The target is a bacterial CoA-binding protein.

Target sequence: MKPDDRTLHNILSQSKVIAVVGHSDKPDRTSYQIAQFLRSVGYTVYPVNPMVQEIDGQPSYANLKTVPEPIDIVNVFRRSEFLSEVVEEAIEVQARTVWAQLGVSDRTAALKAQQAGLNVIMDACLKVEYLRLGI

Starting minibinder: SARAIVAVAEDDDGRPRARAAADDADGRVFDARATAVFEDDENPDRVSVTVEVPGYAPGTVSLELSEREPDGERYALGTLELEPLQ

All structures and binding outcomes here are computed predictions, not measurements.

## Mutant 1: R68K

Binder loop residue R68 sits near the like charge of target R79. With R68K, predicted binding holds about steady. The lysine packs against target R79 but is still positive, so any repulsion probably remains. The change is not kept.

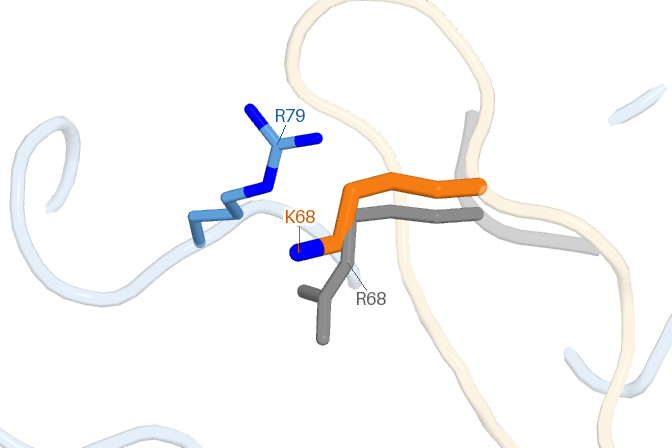
R68K beside target R79, with the old side chain gray, the new one orange and target residues blue. The close-ups each come from a single predicted structure, whose polar contacts are dashed; a bond that most other predictions lack is treated as absent in the text.

## Mutant 2: L77T

On binder strand 6, L77 rests against target T30 and I34. The L77T mutant looks, in the model, like a worse binder than the best design so far. Its placement is uncertain, but threonine may be too short and polar to cover this helical patch.

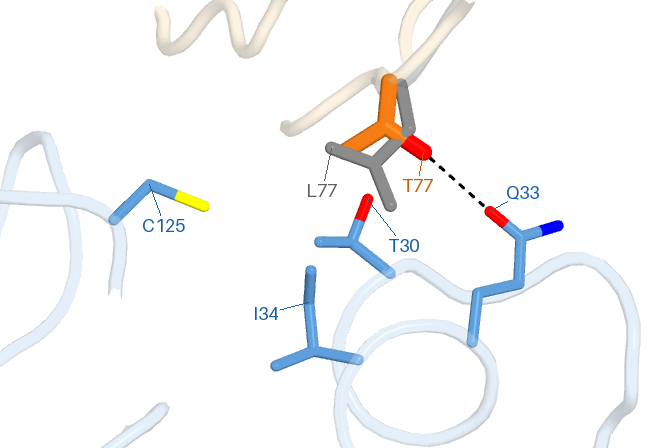
L77T with target T30, Q33, I34 and C125.

## Mutant 3: A21Q

Binder A21, on strand 2, nestles against the target helix carrying V128, L131 and R132. Predicted binding under A21Q is impaired. No reliable pose emerges; a site that suits a methyl group probably has little room for a longer, polar side chain.

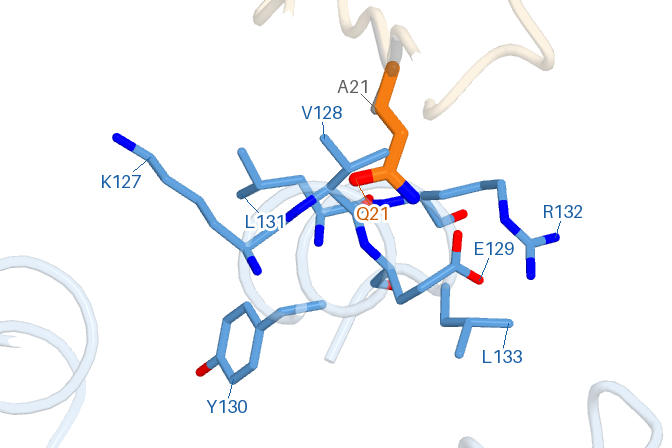
A21Q overlaid on the earlier design's pose, near target V128, L131 and R132.

## Mutant 4: L77M

Methionine replaces the binder leucine that meets target T30 and I34. The computed effect of L77M is a decrease in binding. The new contacts are unresolved. Since methionine is also hydrophobic, the result suggests that leucine's branched shape matters too.

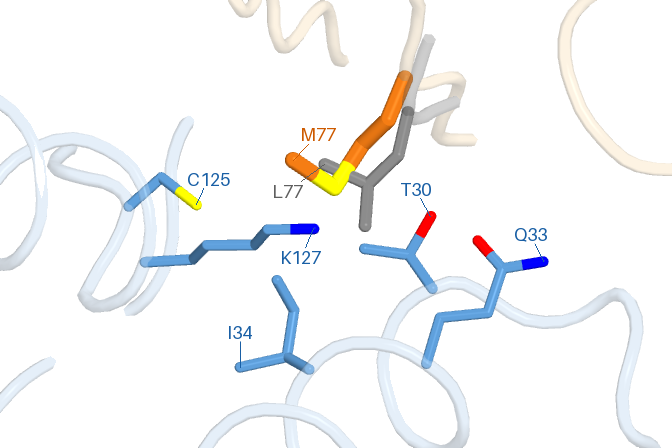
L77M among target T30, Q33, I34, C125 and K127.

## Mutant 5: P70E

Binder loop residue P70 hydrogen bonds through its backbone to target R79. For P70E, predicted affinity falls sharply relative to the best design so far. The complex cannot be modelled with confidence. Proline restricts backbone motion, so it may hold this loop in a shape that fits the target.

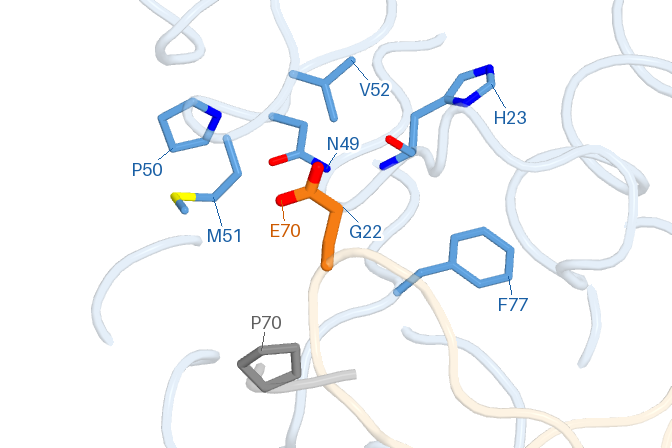
P70E laid onto the earlier design's pose, with target H23, N49, M51 and F77 among the residues shown.

## Mutant 6: Y75L

On binder strand 6, Y75 lies against target T30, F77 and Q101. With Y75L, binding rises, per the model, and this becomes the best design so far.

Leucine keeps those neighbors and adds a backbone hydrogen bond to target T30. Elsewhere, binder D12 gains a hydrogen bond to target S80, while binder E73 trades its packing against target R79 for a hydrogen bond to the backbone of target S31. A smaller hydrophobic side chain may let the binder settle more comfortably.

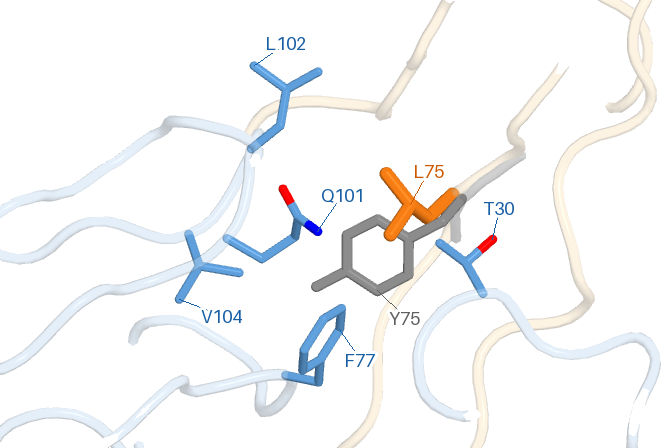
Y75L with target T30, F77, Q101, L102 and V104.

## Mutant 7: A7W

Binder A7, on strand 1, touches target C125. The A7W mutant is predicted to be a far worse binder than the best design so far, which now carries Y75L. It has no dependable pose. The large indole ring probably cannot fit where the strand approaches the target so closely.

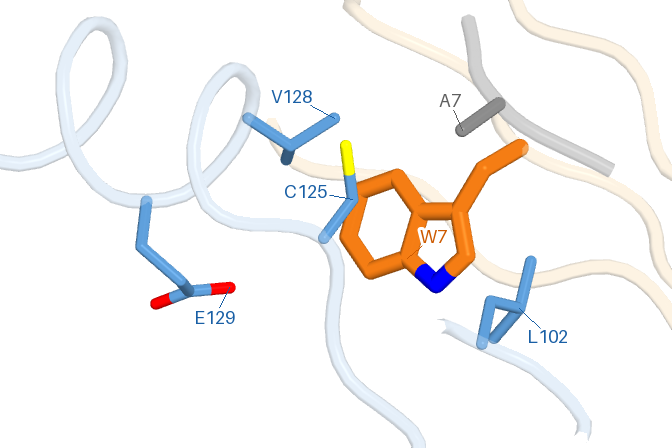
A7W near target L102, C125, V128 and E129.

## Mutant 8: A9L

Further along binder strand 1, A9 contacts target L102. Modelled binding under A9L is severely impaired. The new contacts cannot be assigned. Although leucine suits a hydrophobic neighbor chemically, its extra bulk likely holds the surfaces apart.

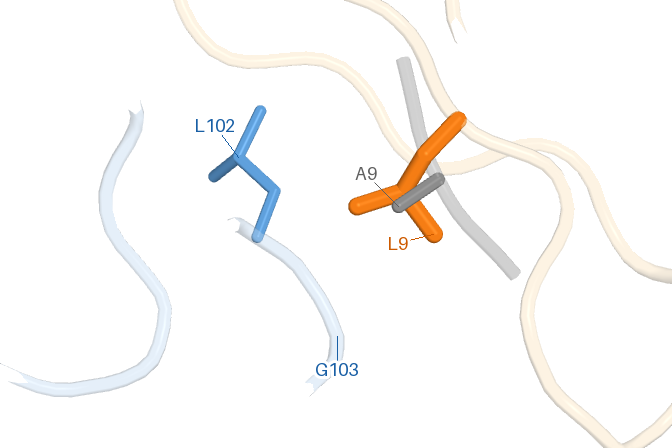
A9L beside target L102 and G103.

## Mutant 9: A7R

Arginine takes the place of binder A7, whose methyl group faces target C125. The predicted result for A7R is a large decrease in binding. The pose is again uncertain. As with tryptophan, crowding is plausible, perhaps with the added cost of burying a charge.

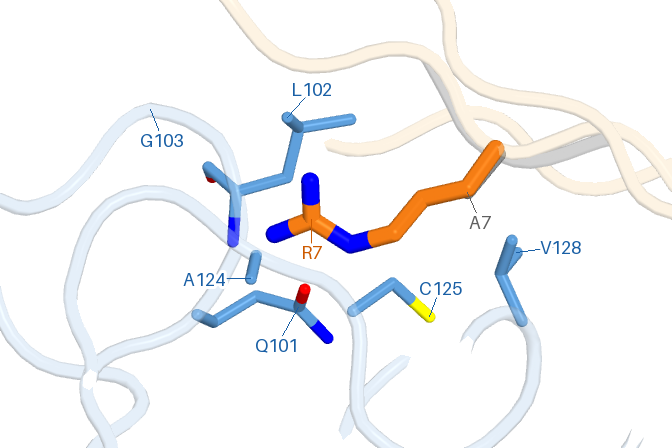
A7R superimposed on the earlier design's pose, near target Q101, L102, C125 and V128.

## Mutant 10: L75Q

Binder L75 packs against target T30, F77 and Q101, with a backbone hydrogen bond to that threonine. For L75Q, expected affinity falls far below that of the best design so far. The model cannot place this mutant reliably. Glutamine is near leucine in size but polar, which suggests that the site needs a nonpolar surface.

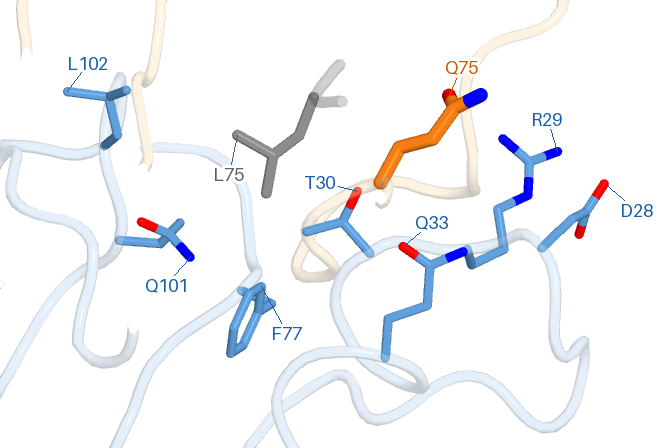
L75Q on the earlier design's pose, with target T30, F77, Q101 and their neighbors.

## Mutant 11: A7L

This change puts leucine at binder position 7, where alanine meets target C125. With A7L, computed binding drops steeply, and no trustworthy pose results. Aromatic, charged and aliphatic replacements all fare badly here, pointing to size as the shared problem.

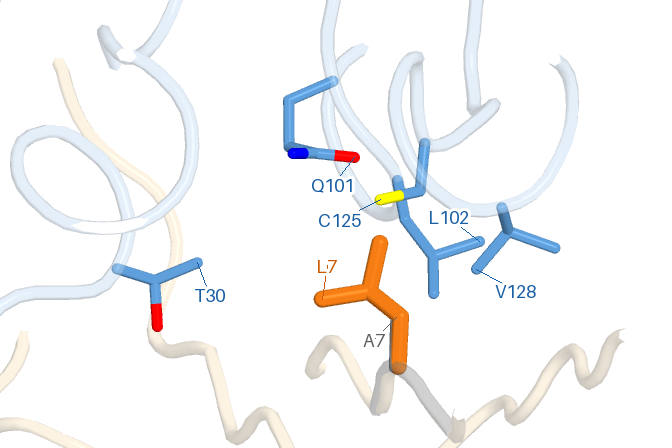
A7L overlaid on the earlier design's pose, among target T30, Q101, L102, C125 and V128.

## Mutant 12: A20Y

Binder A20, on strand 2, only grazes target V128. In the prediction, A20Y looks like a worse binder than the best design so far. Tyrosine merely brushes target V128 and R132. Binder A21 loses its packing with target L131, binder D12 loses its hydrogen bond to target S80, and binder R68 is no longer near target R79. The ring may shift the binder while offering little contact in return.

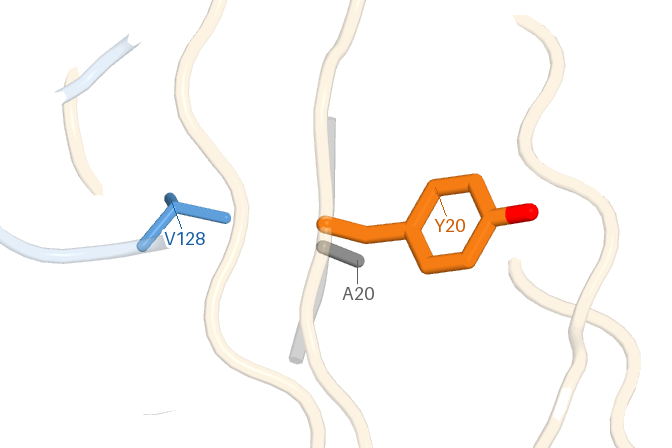
A20Y next to target V128.

## Mutant 13: D12Y

Binder loop residue D12 hydrogen bonds to target S80. Predicted binding under D12Y is weakened. Tyrosine finds no stable partner, and binder E73 returns to target R79, giving up its bond to the target S31 backbone. A short acidic residue may suit this loop better than a ring, though the contacts alone do not establish why.

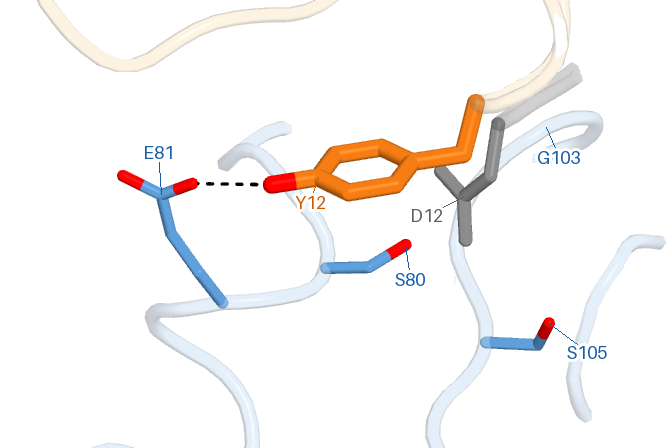
D12Y with target S80, E81, G103 and S105.

## Mutant 14: E10T

On binder strand 1, E10 makes only glancing contact with target G103. The model gives essentially no change in binding for E10T, which is not carried forward. Threonine is just as peripheral. The hydrogen bonds from binder D12 and E73 to target S80 and S31 disappear, as does the close approach of binder R68 to target R79. Either these bonds contribute little, or reduced repulsion offsets their loss.

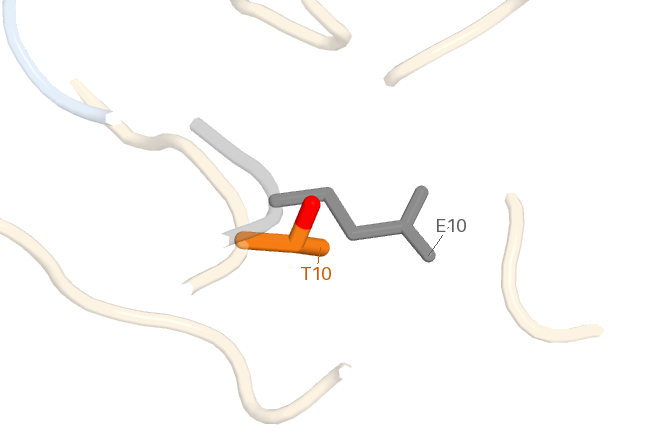
E10T, with no target residue close enough to be drawn.

## Mutant 15: E69Q

Binder loop residue E69 lies along target R29 and forms a salt bridge with it. For E69Q, predicted affinity falls relative to the best design so far. Glutamine preserves the packing but loses the salt bridge. The side chains are so alike in shape that the missing negative charge is the likely cause.

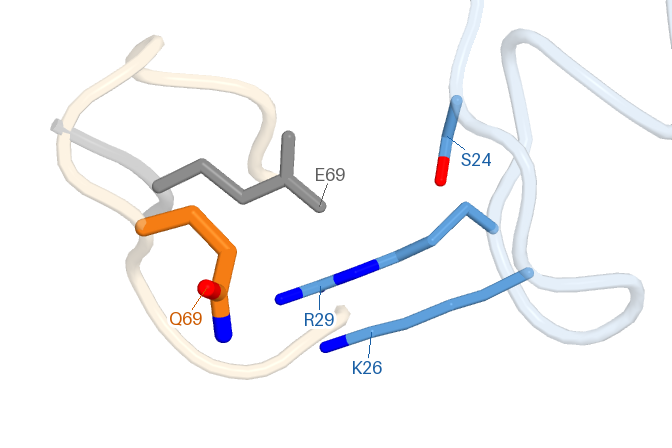
E69Q near target S24, K26 and R29.

## Mutant 16: R19Q

On binder strand 2, R19 leans against target L102. With R19Q, predicted binding rises greatly, and the change joins Y75L in the best design so far.

Glutamine still meets target L102, adds packing with target V128, and hydrogen bonds to target E129 and the backbone of target C125. Binder R17 now also contacts target L102, while binder E73 loses its bond to target S31. The shorter, neutral amide seems to have the right reach for polar partners that arginine leaves unused.

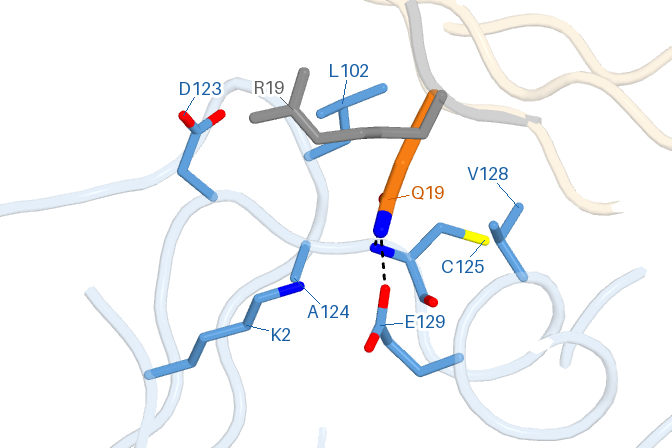
R19Q with target L102, C125, V128, E129 and nearby residues.

## Mutant 17: L77S

Serine replaces binder L77, which covers target T30 and I34. As modelled, L77S looks like a worse binder than the best design so far, R19Q/Y75L. Serine only skims target T30 and Q33, and the contact with target I34 is gone. Together with the threonine and methionine results, this suggests a need for both the bulk and the shape of leucine.

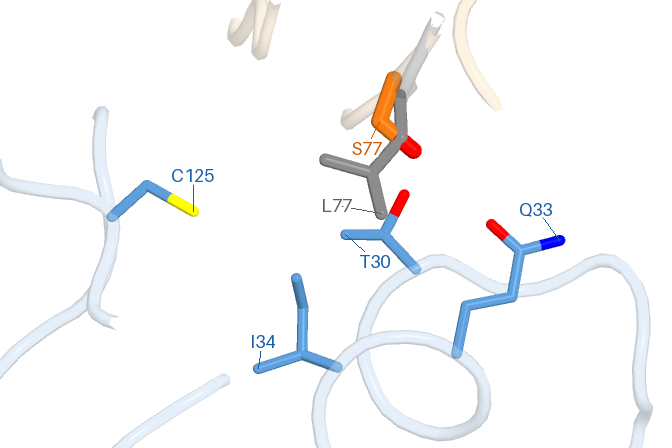
L77S beside target T30, Q33, I34 and C125.

## Mutant 18: E73S

In the best design so far, binder loop residue E73 rests against target R78, R79 and V104. Predicted binding under E73S is roughly preserved, and the change is not kept. Serine makes only faint contact with those residues and target F77, so glutamate apparently contributes little overall despite the nearby arginines.

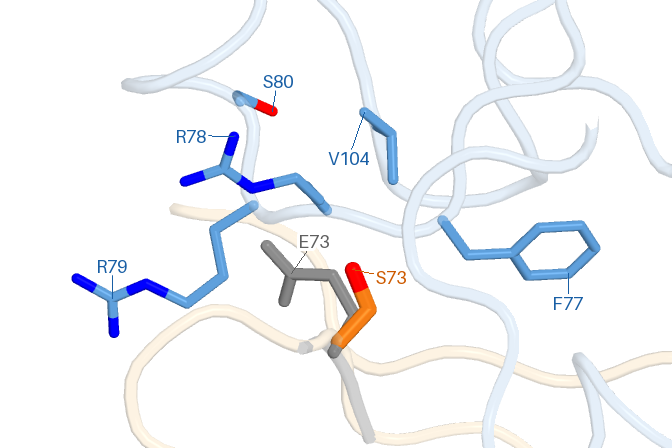
E73S with target F77, R78, R79, S80 and V104.

## Mutant 19: E73P

Proline replaces the same binder glutamate, next to target R78, R79 and V104. The computed effect of E73P is an increase in binding, and the change is kept.

Proline packs against target F77, R78 and V104. Target R29 loses its hydrogen bond with the backbone of binder E67 and its packing with binder E69, although the salt bridge survives. The ring probably supplies nonpolar contact that serine cannot, and it may also stiffen the loop.

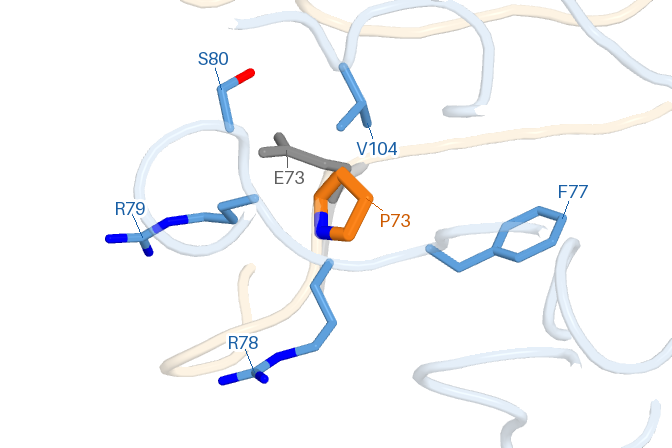
E73P among target F77, R78, R79, S80 and V104.

## The best design overall

The best design carries R19Q/E73P/Y75L. It is predicted to bind far better than the start, and its interface is modelled with confidence.

Final sequence: SARAIVAVAEDDDGRPRAQAAADDADGRVFDARATAVFEDDENPDRVSVTVEVPGYAPGTVSLELSEREPDGPRLALGTLELEPLQ

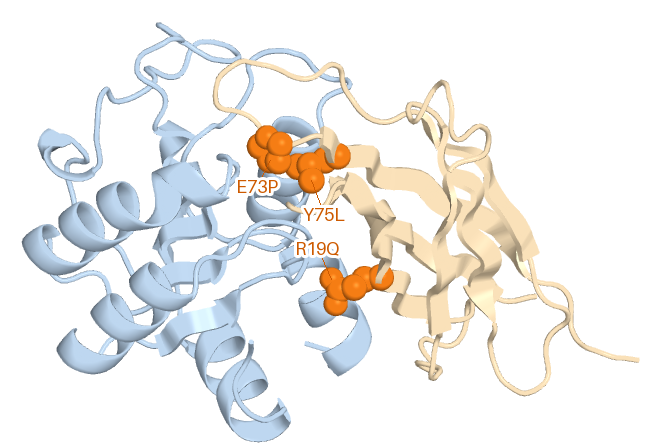
The whole final complex, with the target pale blue, the binder pale orange and the R19Q/E73P/Y75L side chains as orange spheres.

## What this target wants from a binder

The predictions favor small side chains where the binder's strands meet target C125, L102 and the helix around V128, with alanine at binder positions 7, 9 and 21. Nearby, they favor glutamine at binder position 19, bonding to target E129 and the C125 backbone. Leucine is preferred at binder position 75, against target T30, F77 and Q101, and at 77, against target I34.

In the binder loop, the predictions favor a negative charge at 69 for target R29, and prolines at 70 and 73 beside target F77 to R79. Salt bridges from binder D71 to target R78 and from binder R17 to target D123 are also modelled, but no mutant tests them. Binder positions 10 and 68 each tolerate the one replacement tried.

The changes to avoid most in the binder, by prediction, are added bulk at 7 or 9, a polar side chain at 75 and glutamate in place of P70. Lesser but clear penalties come with tyrosine at 12 or 20, glutamine at 21 or 69, and each replacement tried for L77.